# Reading the interface between a minibinder and a multi-ubiquitin domain protein

The binder covers a patch of strands and neighbouring loops on a multi-ubiquitin domain-containing protein from Alphaproteobacteria. This surface mixes hydrophobic side chains, charged groups and exposed backbone, and the 73-residue binder meets it with two helices and a loop.

Target sequence: MRELVDENPGNGPEDSRSAAPFVIDVADETFAFRRLPFDDPEVTAAQIAEAFGAHPLDQFKILQQLASGEIETKRPTETTDLREPGRERFFVVRSDRTFGFTVDGLSLEWPLPTIRGDHLRELARATDDHELVRVTPDGFEPVEDDETVSFTLAGTEEFRLEQRPDTVTVTYREDPFELERRVWTTEELMQVFGVPAGYKLDLIRPDGEFKELKPGQKIKVREGMAFTSHVPAGQSS

Starting binder: MRRRRYGGDLTEEELDFIQTAFRIILRASGSPRRLRRNLRRFLRNLRRRMPGQSDAFLEAAERMAEEILEELR

All structures and all shifts in binding described here are computed, and none has been checked by experiment. Each mutant is compared with the parent sequence, meaning the best design up to that point. Substitutions are always in the binder, and residues numbered above 73 belong to the target.

## N38->Y and F42->V

In helix 2, N38 hydrogen-bonds to the backbone of target P206 and touches D207, while F42 lies against G208 and F210. What happens when they become tyrosine and valine?

Computed binding goes down sharply, and no reliable bound arrangement emerges. Losing the hydrogen bond or the aromatic packing could be responsible, but the effects cannot be separated.

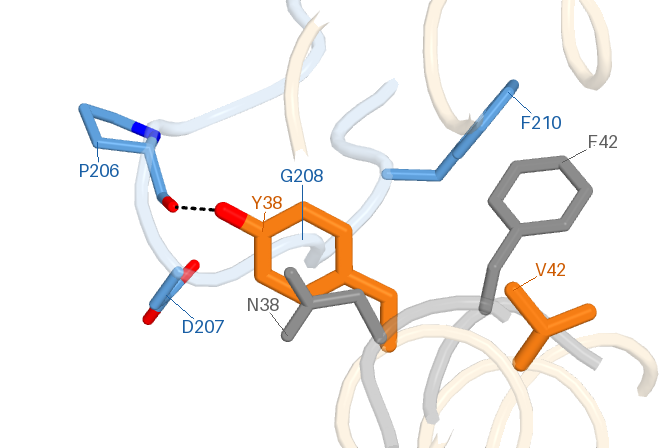
N38->Y and F42->V beside target P206, D207, G208 and F210, with old side chains gray, new ones orange and target residues blue. In every panel, a dashed line is a polar contact in that particular model; the text counts only contacts that most of the models share.

## N45->R

N45, in helix 2, hydrogen-bonds to target E209 and touches F210. How does arginine compare?

The prediction is about level, so the parent sequence stays. R45 forms a salt bridge with E209 and still touches F210, apparently trading one polar interaction for another of similar value.

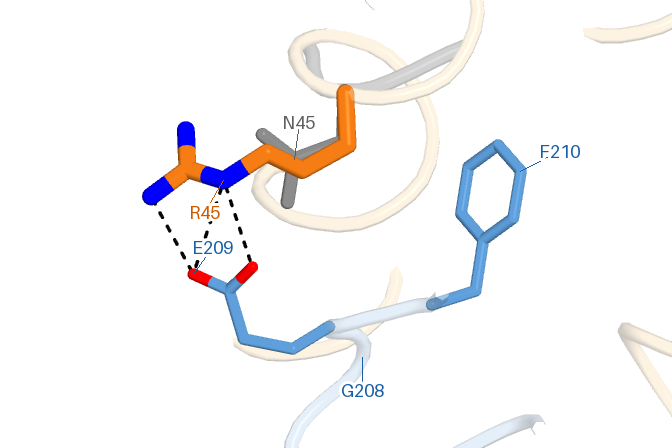
N45->R beside target G208, E209 and F210.

## F17->G and I25->V

In helix 1, F17 rests on target D202, T228 and H230, and I25 touches G208. What follows from shrinking both?

The mutant comes out far behind in the prediction, without a dependable placement on the target. Glycine removes the ring and tends to destabilize helices, though valine may share the blame.

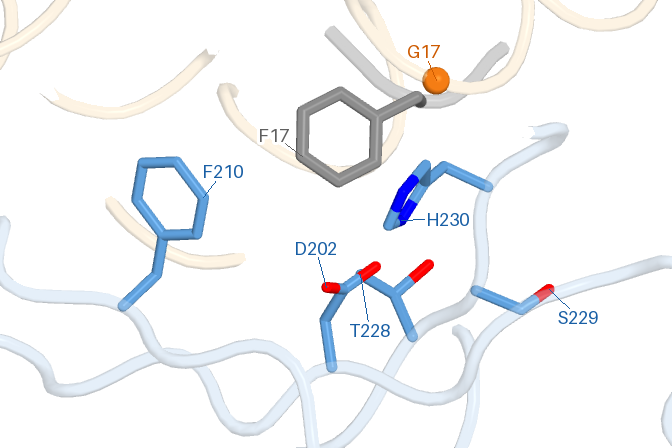
F17->G, overlaid on the parent's pose, near target D202, F210, T228 and H230.

## D16->Y

D16, in helix 1, makes a salt bridge with target R173. What does tyrosine do here?

It is predicted to diminish binding. Y16 leans on R173, but the ring probably fails to make up for the lost charge pairing.

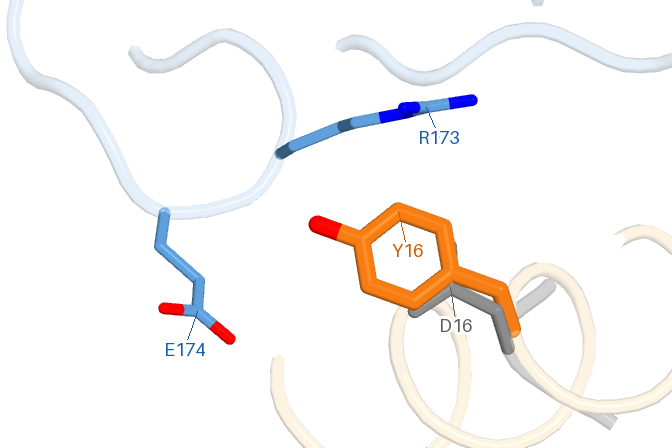
D16->Y near target R173 and E174, with the parent overlaid on the new pose.

## I25->T

I25 meets the target at G208. How does the smaller, polar threonine fare?

Computed binding goes down. T25 only grazes P206, suggesting that this position benefits from a longer nonpolar side chain.

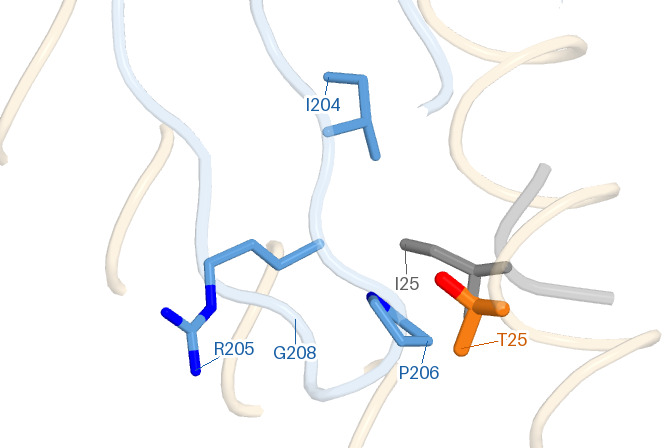
I25->T beside target I204, R205, P206 and G208.

## T20->I

T20, in helix 1, sits against target R173 and T228. What is the effect of isoleucine?

The mutant comes out ahead in the prediction and becomes the parent sequence. I20 touches R173 but no longer T228, so added contacts do not explain the gain. A nonpolar side chain may simply sit better along the hydrocarbon stem of that arginine.

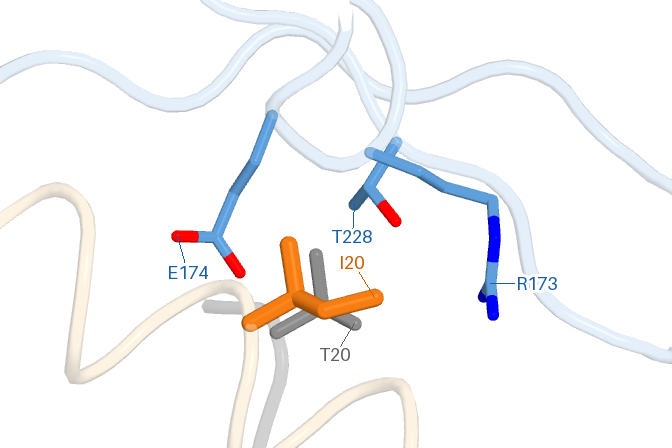
T20->I beside target R173, E174 and T228.

## I24->V

I24, in helix 1, nestles against target I204 and A226. Does trimming it to valine matter?

Computed binding barely moves, and I24 is retained. V24 keeps both partners and adds P206, while the salt bridge from binder R27 to target E174 disappears. These changes may offset each other.

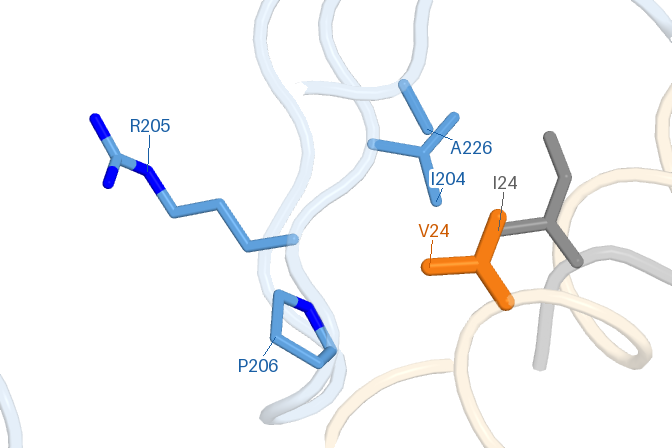
I24->V beside target I204, R205, P206 and A226.

## F17->E

F17 lies across target D202, T228 and H230. How is glutamate received there?

It is predicted to diminish binding greatly, and the complex has no trustworthy pose. The substitution removes a flat hydrophobic surface and would probably place a negative charge near D202.

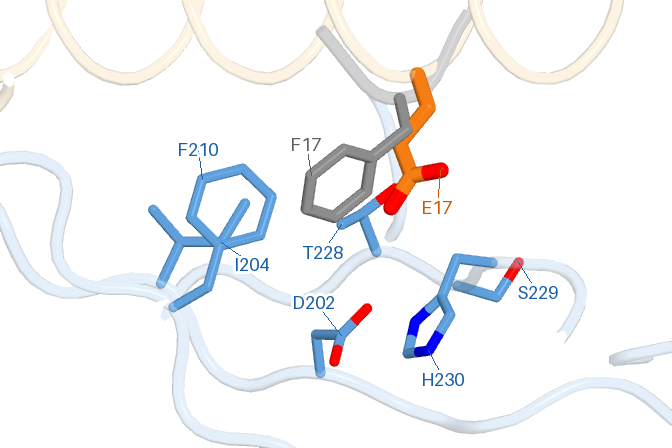
F17->E among target D202, I204, F210, T228 and H230.

## F17->R

What if the same ring, beside target D202, gives way to a positively charged arginine?

Computed binding again falls steeply, with no convincing docked structure. Since both charges fare badly, the site more likely needs aromatic bulk than a charge partner.

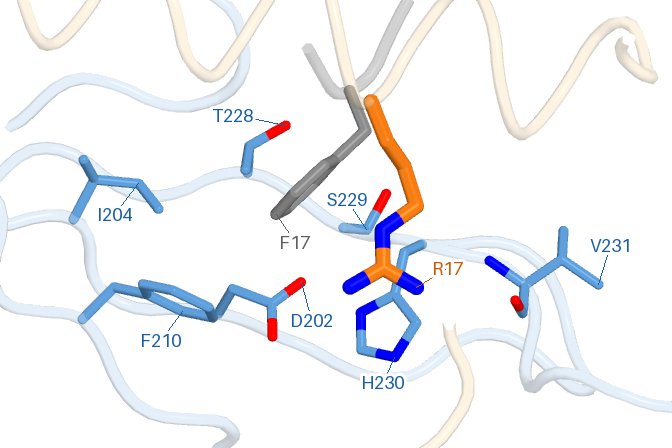
F17->R, overlaid on the parent's pose, near target D202, F210, T228 and H230.

## F42->M

F42 presses on target G208 and F210. How does methionine, also hydrophobic, compare?

This mutant comes out behind in the prediction, although M42 keeps both contacts and reaches I204. A rigid ring may fit this surface better than a flexible chain, which would also agree with the earlier valine mutant.

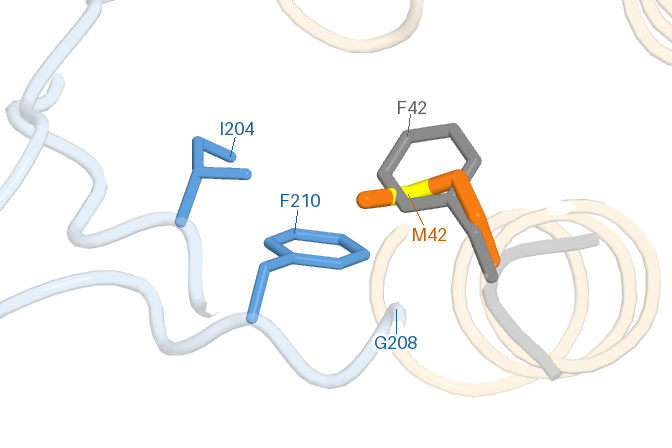
F42->M beside target I204, G208 and F210.

## A21->V

A21, in helix 1, only brushes target I204. What comes of enlarging it to valine?

Computed binding goes down, even though V21 now packs against I204. The branched side chain may crowd the interface, and valine suits a helix less well than alanine does.

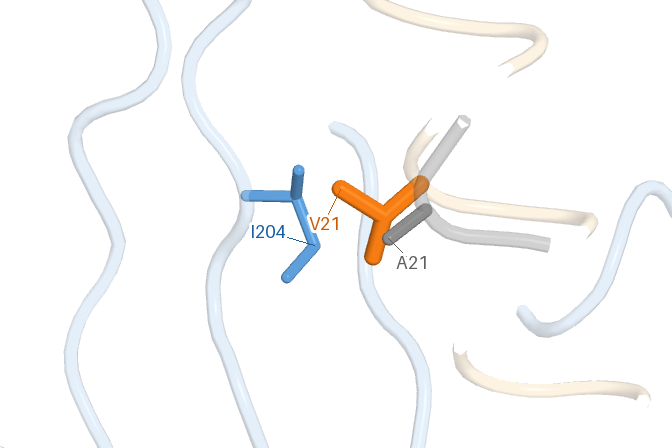
A21->V beside target I204.

## D16->N and I20->H

Both D16 and I20 engage target R173, by a salt bridge and by packing, respectively. What do asparagine and histidine do together?

Predicted binding is essentially unchanged, and neither is kept. N16 has no lasting target contact, while H20 hydrogen-bonds to the backbone of G224. The binder shifts, moving its F17 from target T228 and H230 to R173 and E174. The new arrangement may compensate for the lost contacts.

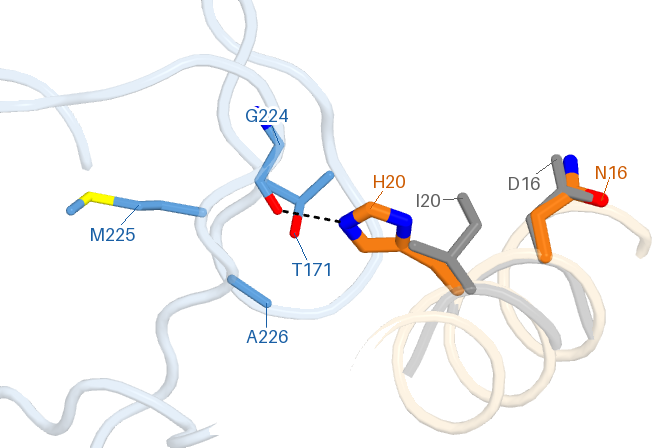
The I20->H and D16->N mutant near target T171, G224, M225 and A226, with the parent overlaid on the new pose.

## R41->Q

R41, in helix 2, forms a salt bridge with target D207 and touches G208 and E209. What changes with neutral glutamine?

The prediction is roughly a tie, leaving R41 in place. Q41 still touches G208 and hydrogen-bonds to E209, which may make up for the salt bridge.

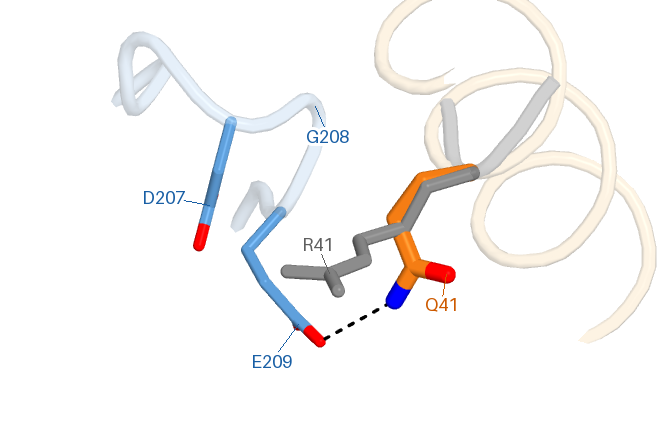
R41->Q beside target D207, G208 and E209.

## I20->A and L35->A

I20 rests on target R173, whereas L35, in helix 2, has no consistent target contact. What if both become alanine?

The pair is predicted to diminish binding. A20 scarcely reaches T228, and A35 stays clear of the target. Lost packing on R173 is a plausible cause, but L35 might also support the binder's fold.

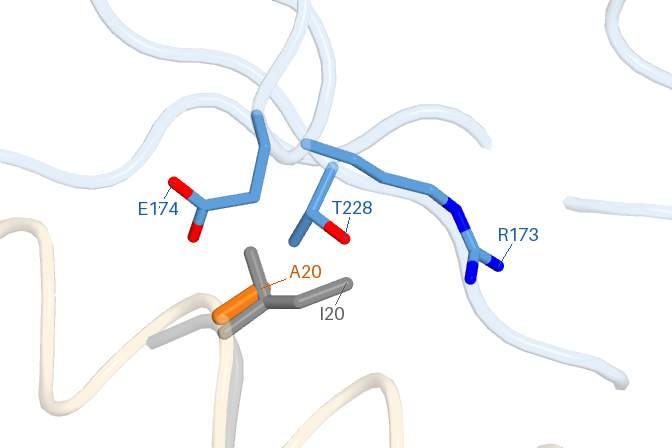
I20->A beside target R173, E174 and T228.

## Q53->R

Q53, in the loop after helix 2, lightly contacts target V231 and A233. What does arginine do at this edge?

It is predicted to boost binding and joins the parent sequence. R53 hydrogen-bonds to the backbone of V231 and lies against A233. Its length and hydrogen-bond donors probably suit this stretch of loop.

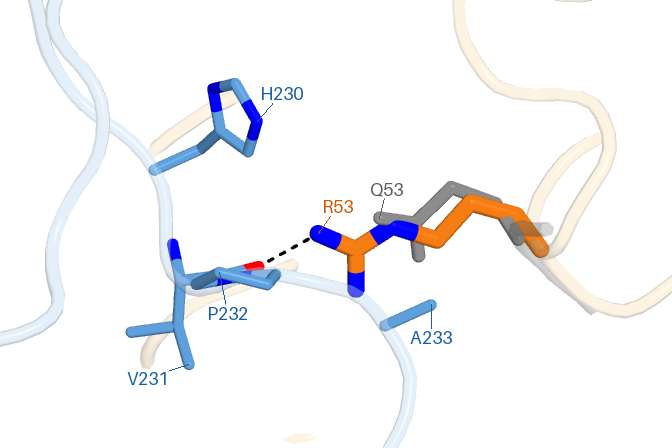
Q53->R beside target H230, V231, P232 and A233.

## M50->F

M50, in the same binder loop, touches target F210 and H230. How does a ring fare between these aromatic residues?

The mutant comes out behind in the prediction. F50 has the same partners, so the contacts offer no explanation, though methionine may adapt more easily to the space.

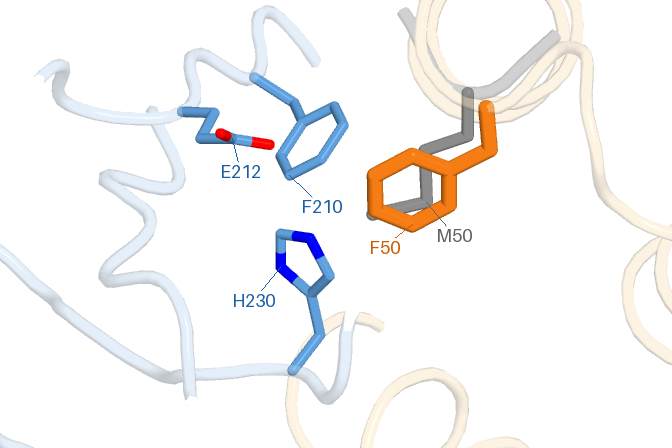
M50->F beside target F210, E212 and H230.

## R53->M

R53 hydrogen-bonds to the backbone of target V231 and touches A233. What happens with methionine, which is also long?

Computed binding goes down. M53 keeps the A233 contact but loses the hydrogen bond, supporting the idea that arginine contributes through its polar tip.

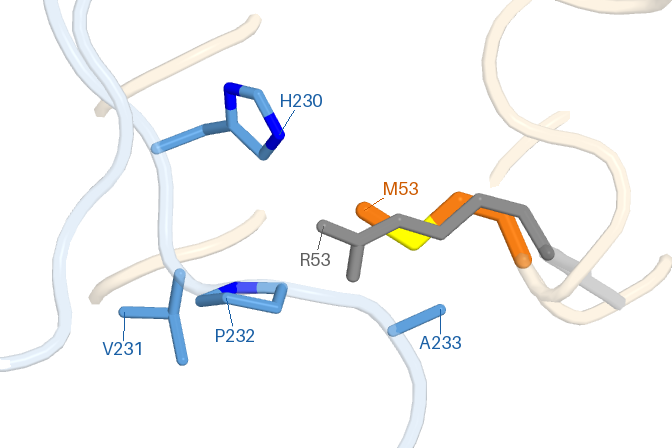
R53->M beside target H230, V231, P232 and A233.

## F17->W and A28->G

In the current parent sequence, F17 rests on target T228 and H230, and A28, also in helix 1, touches P206. What results from enlarging one and shrinking the other?

The mutant comes out ahead in the prediction, and both substitutions are kept. W17 hydrogen-bonds to D202 and spreads over I204, F210, T228 and H230. G28 hardly meets P206, which binder I24 and I25 now contact. The broad indole with its NH donor is a plausible contributor, but neither substitution is tested alone.

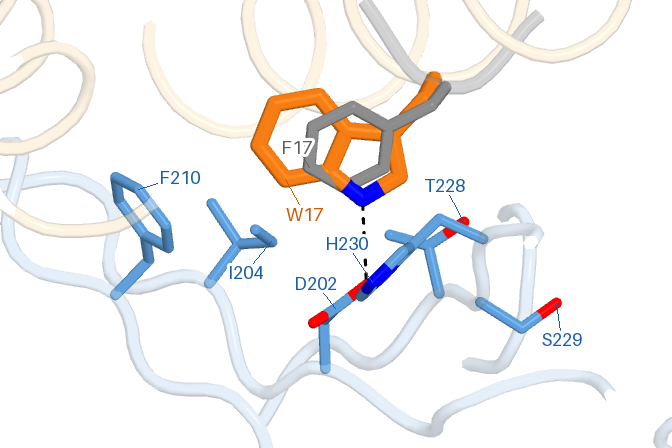
F17->W among target D202, I204, F210, T228 and H230.

## What this target wants from a binder

The best design carries F17->W, T20->I, A28->G and Q53->R. It comes out far ahead of the starting binder in the prediction, with a confidently modelled interface.

Final binder: MRRRRYGGDLTEEELDWIQIAFRIILRGSGSPRRLRRNLRRFLRNLRRRMPGRSDAFLEAAERMAEEILEELR

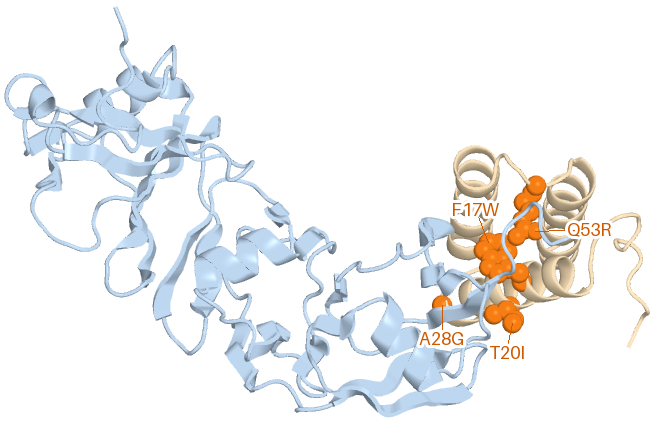
The final complex, with the target pale blue, the binder pale orange and side chains that differ from the start as orange spheres.

The predictions favor a large aromatic residue at binder position 17, covering the target's strands around D202, T228 and H230, and phenylalanine at 42 against G208 and F210. Around them, they favor isoleucine at 20 and 25, a small alanine at 21, isoleucine or valine at 24, and methionine at 50.

Among the polar contacts, they favor aspartate over tyrosine at 16, opposite target R173, and arginine at 53 to reach the backbone of V231. Positions 41 and 45 accept the polar alternatives tried. Binder R23 and R27 pair with target E174, R49 pairs with E209 and N38 bonds to the P206 backbone, though none is tested individually.

Above all, the predictions argue against a charge at 17. They also discourage threonine at 25, methionine at 42 or 53, and extra bulk at 21 or 50, where a side chain can keep or even add contacts and still lower computed binding.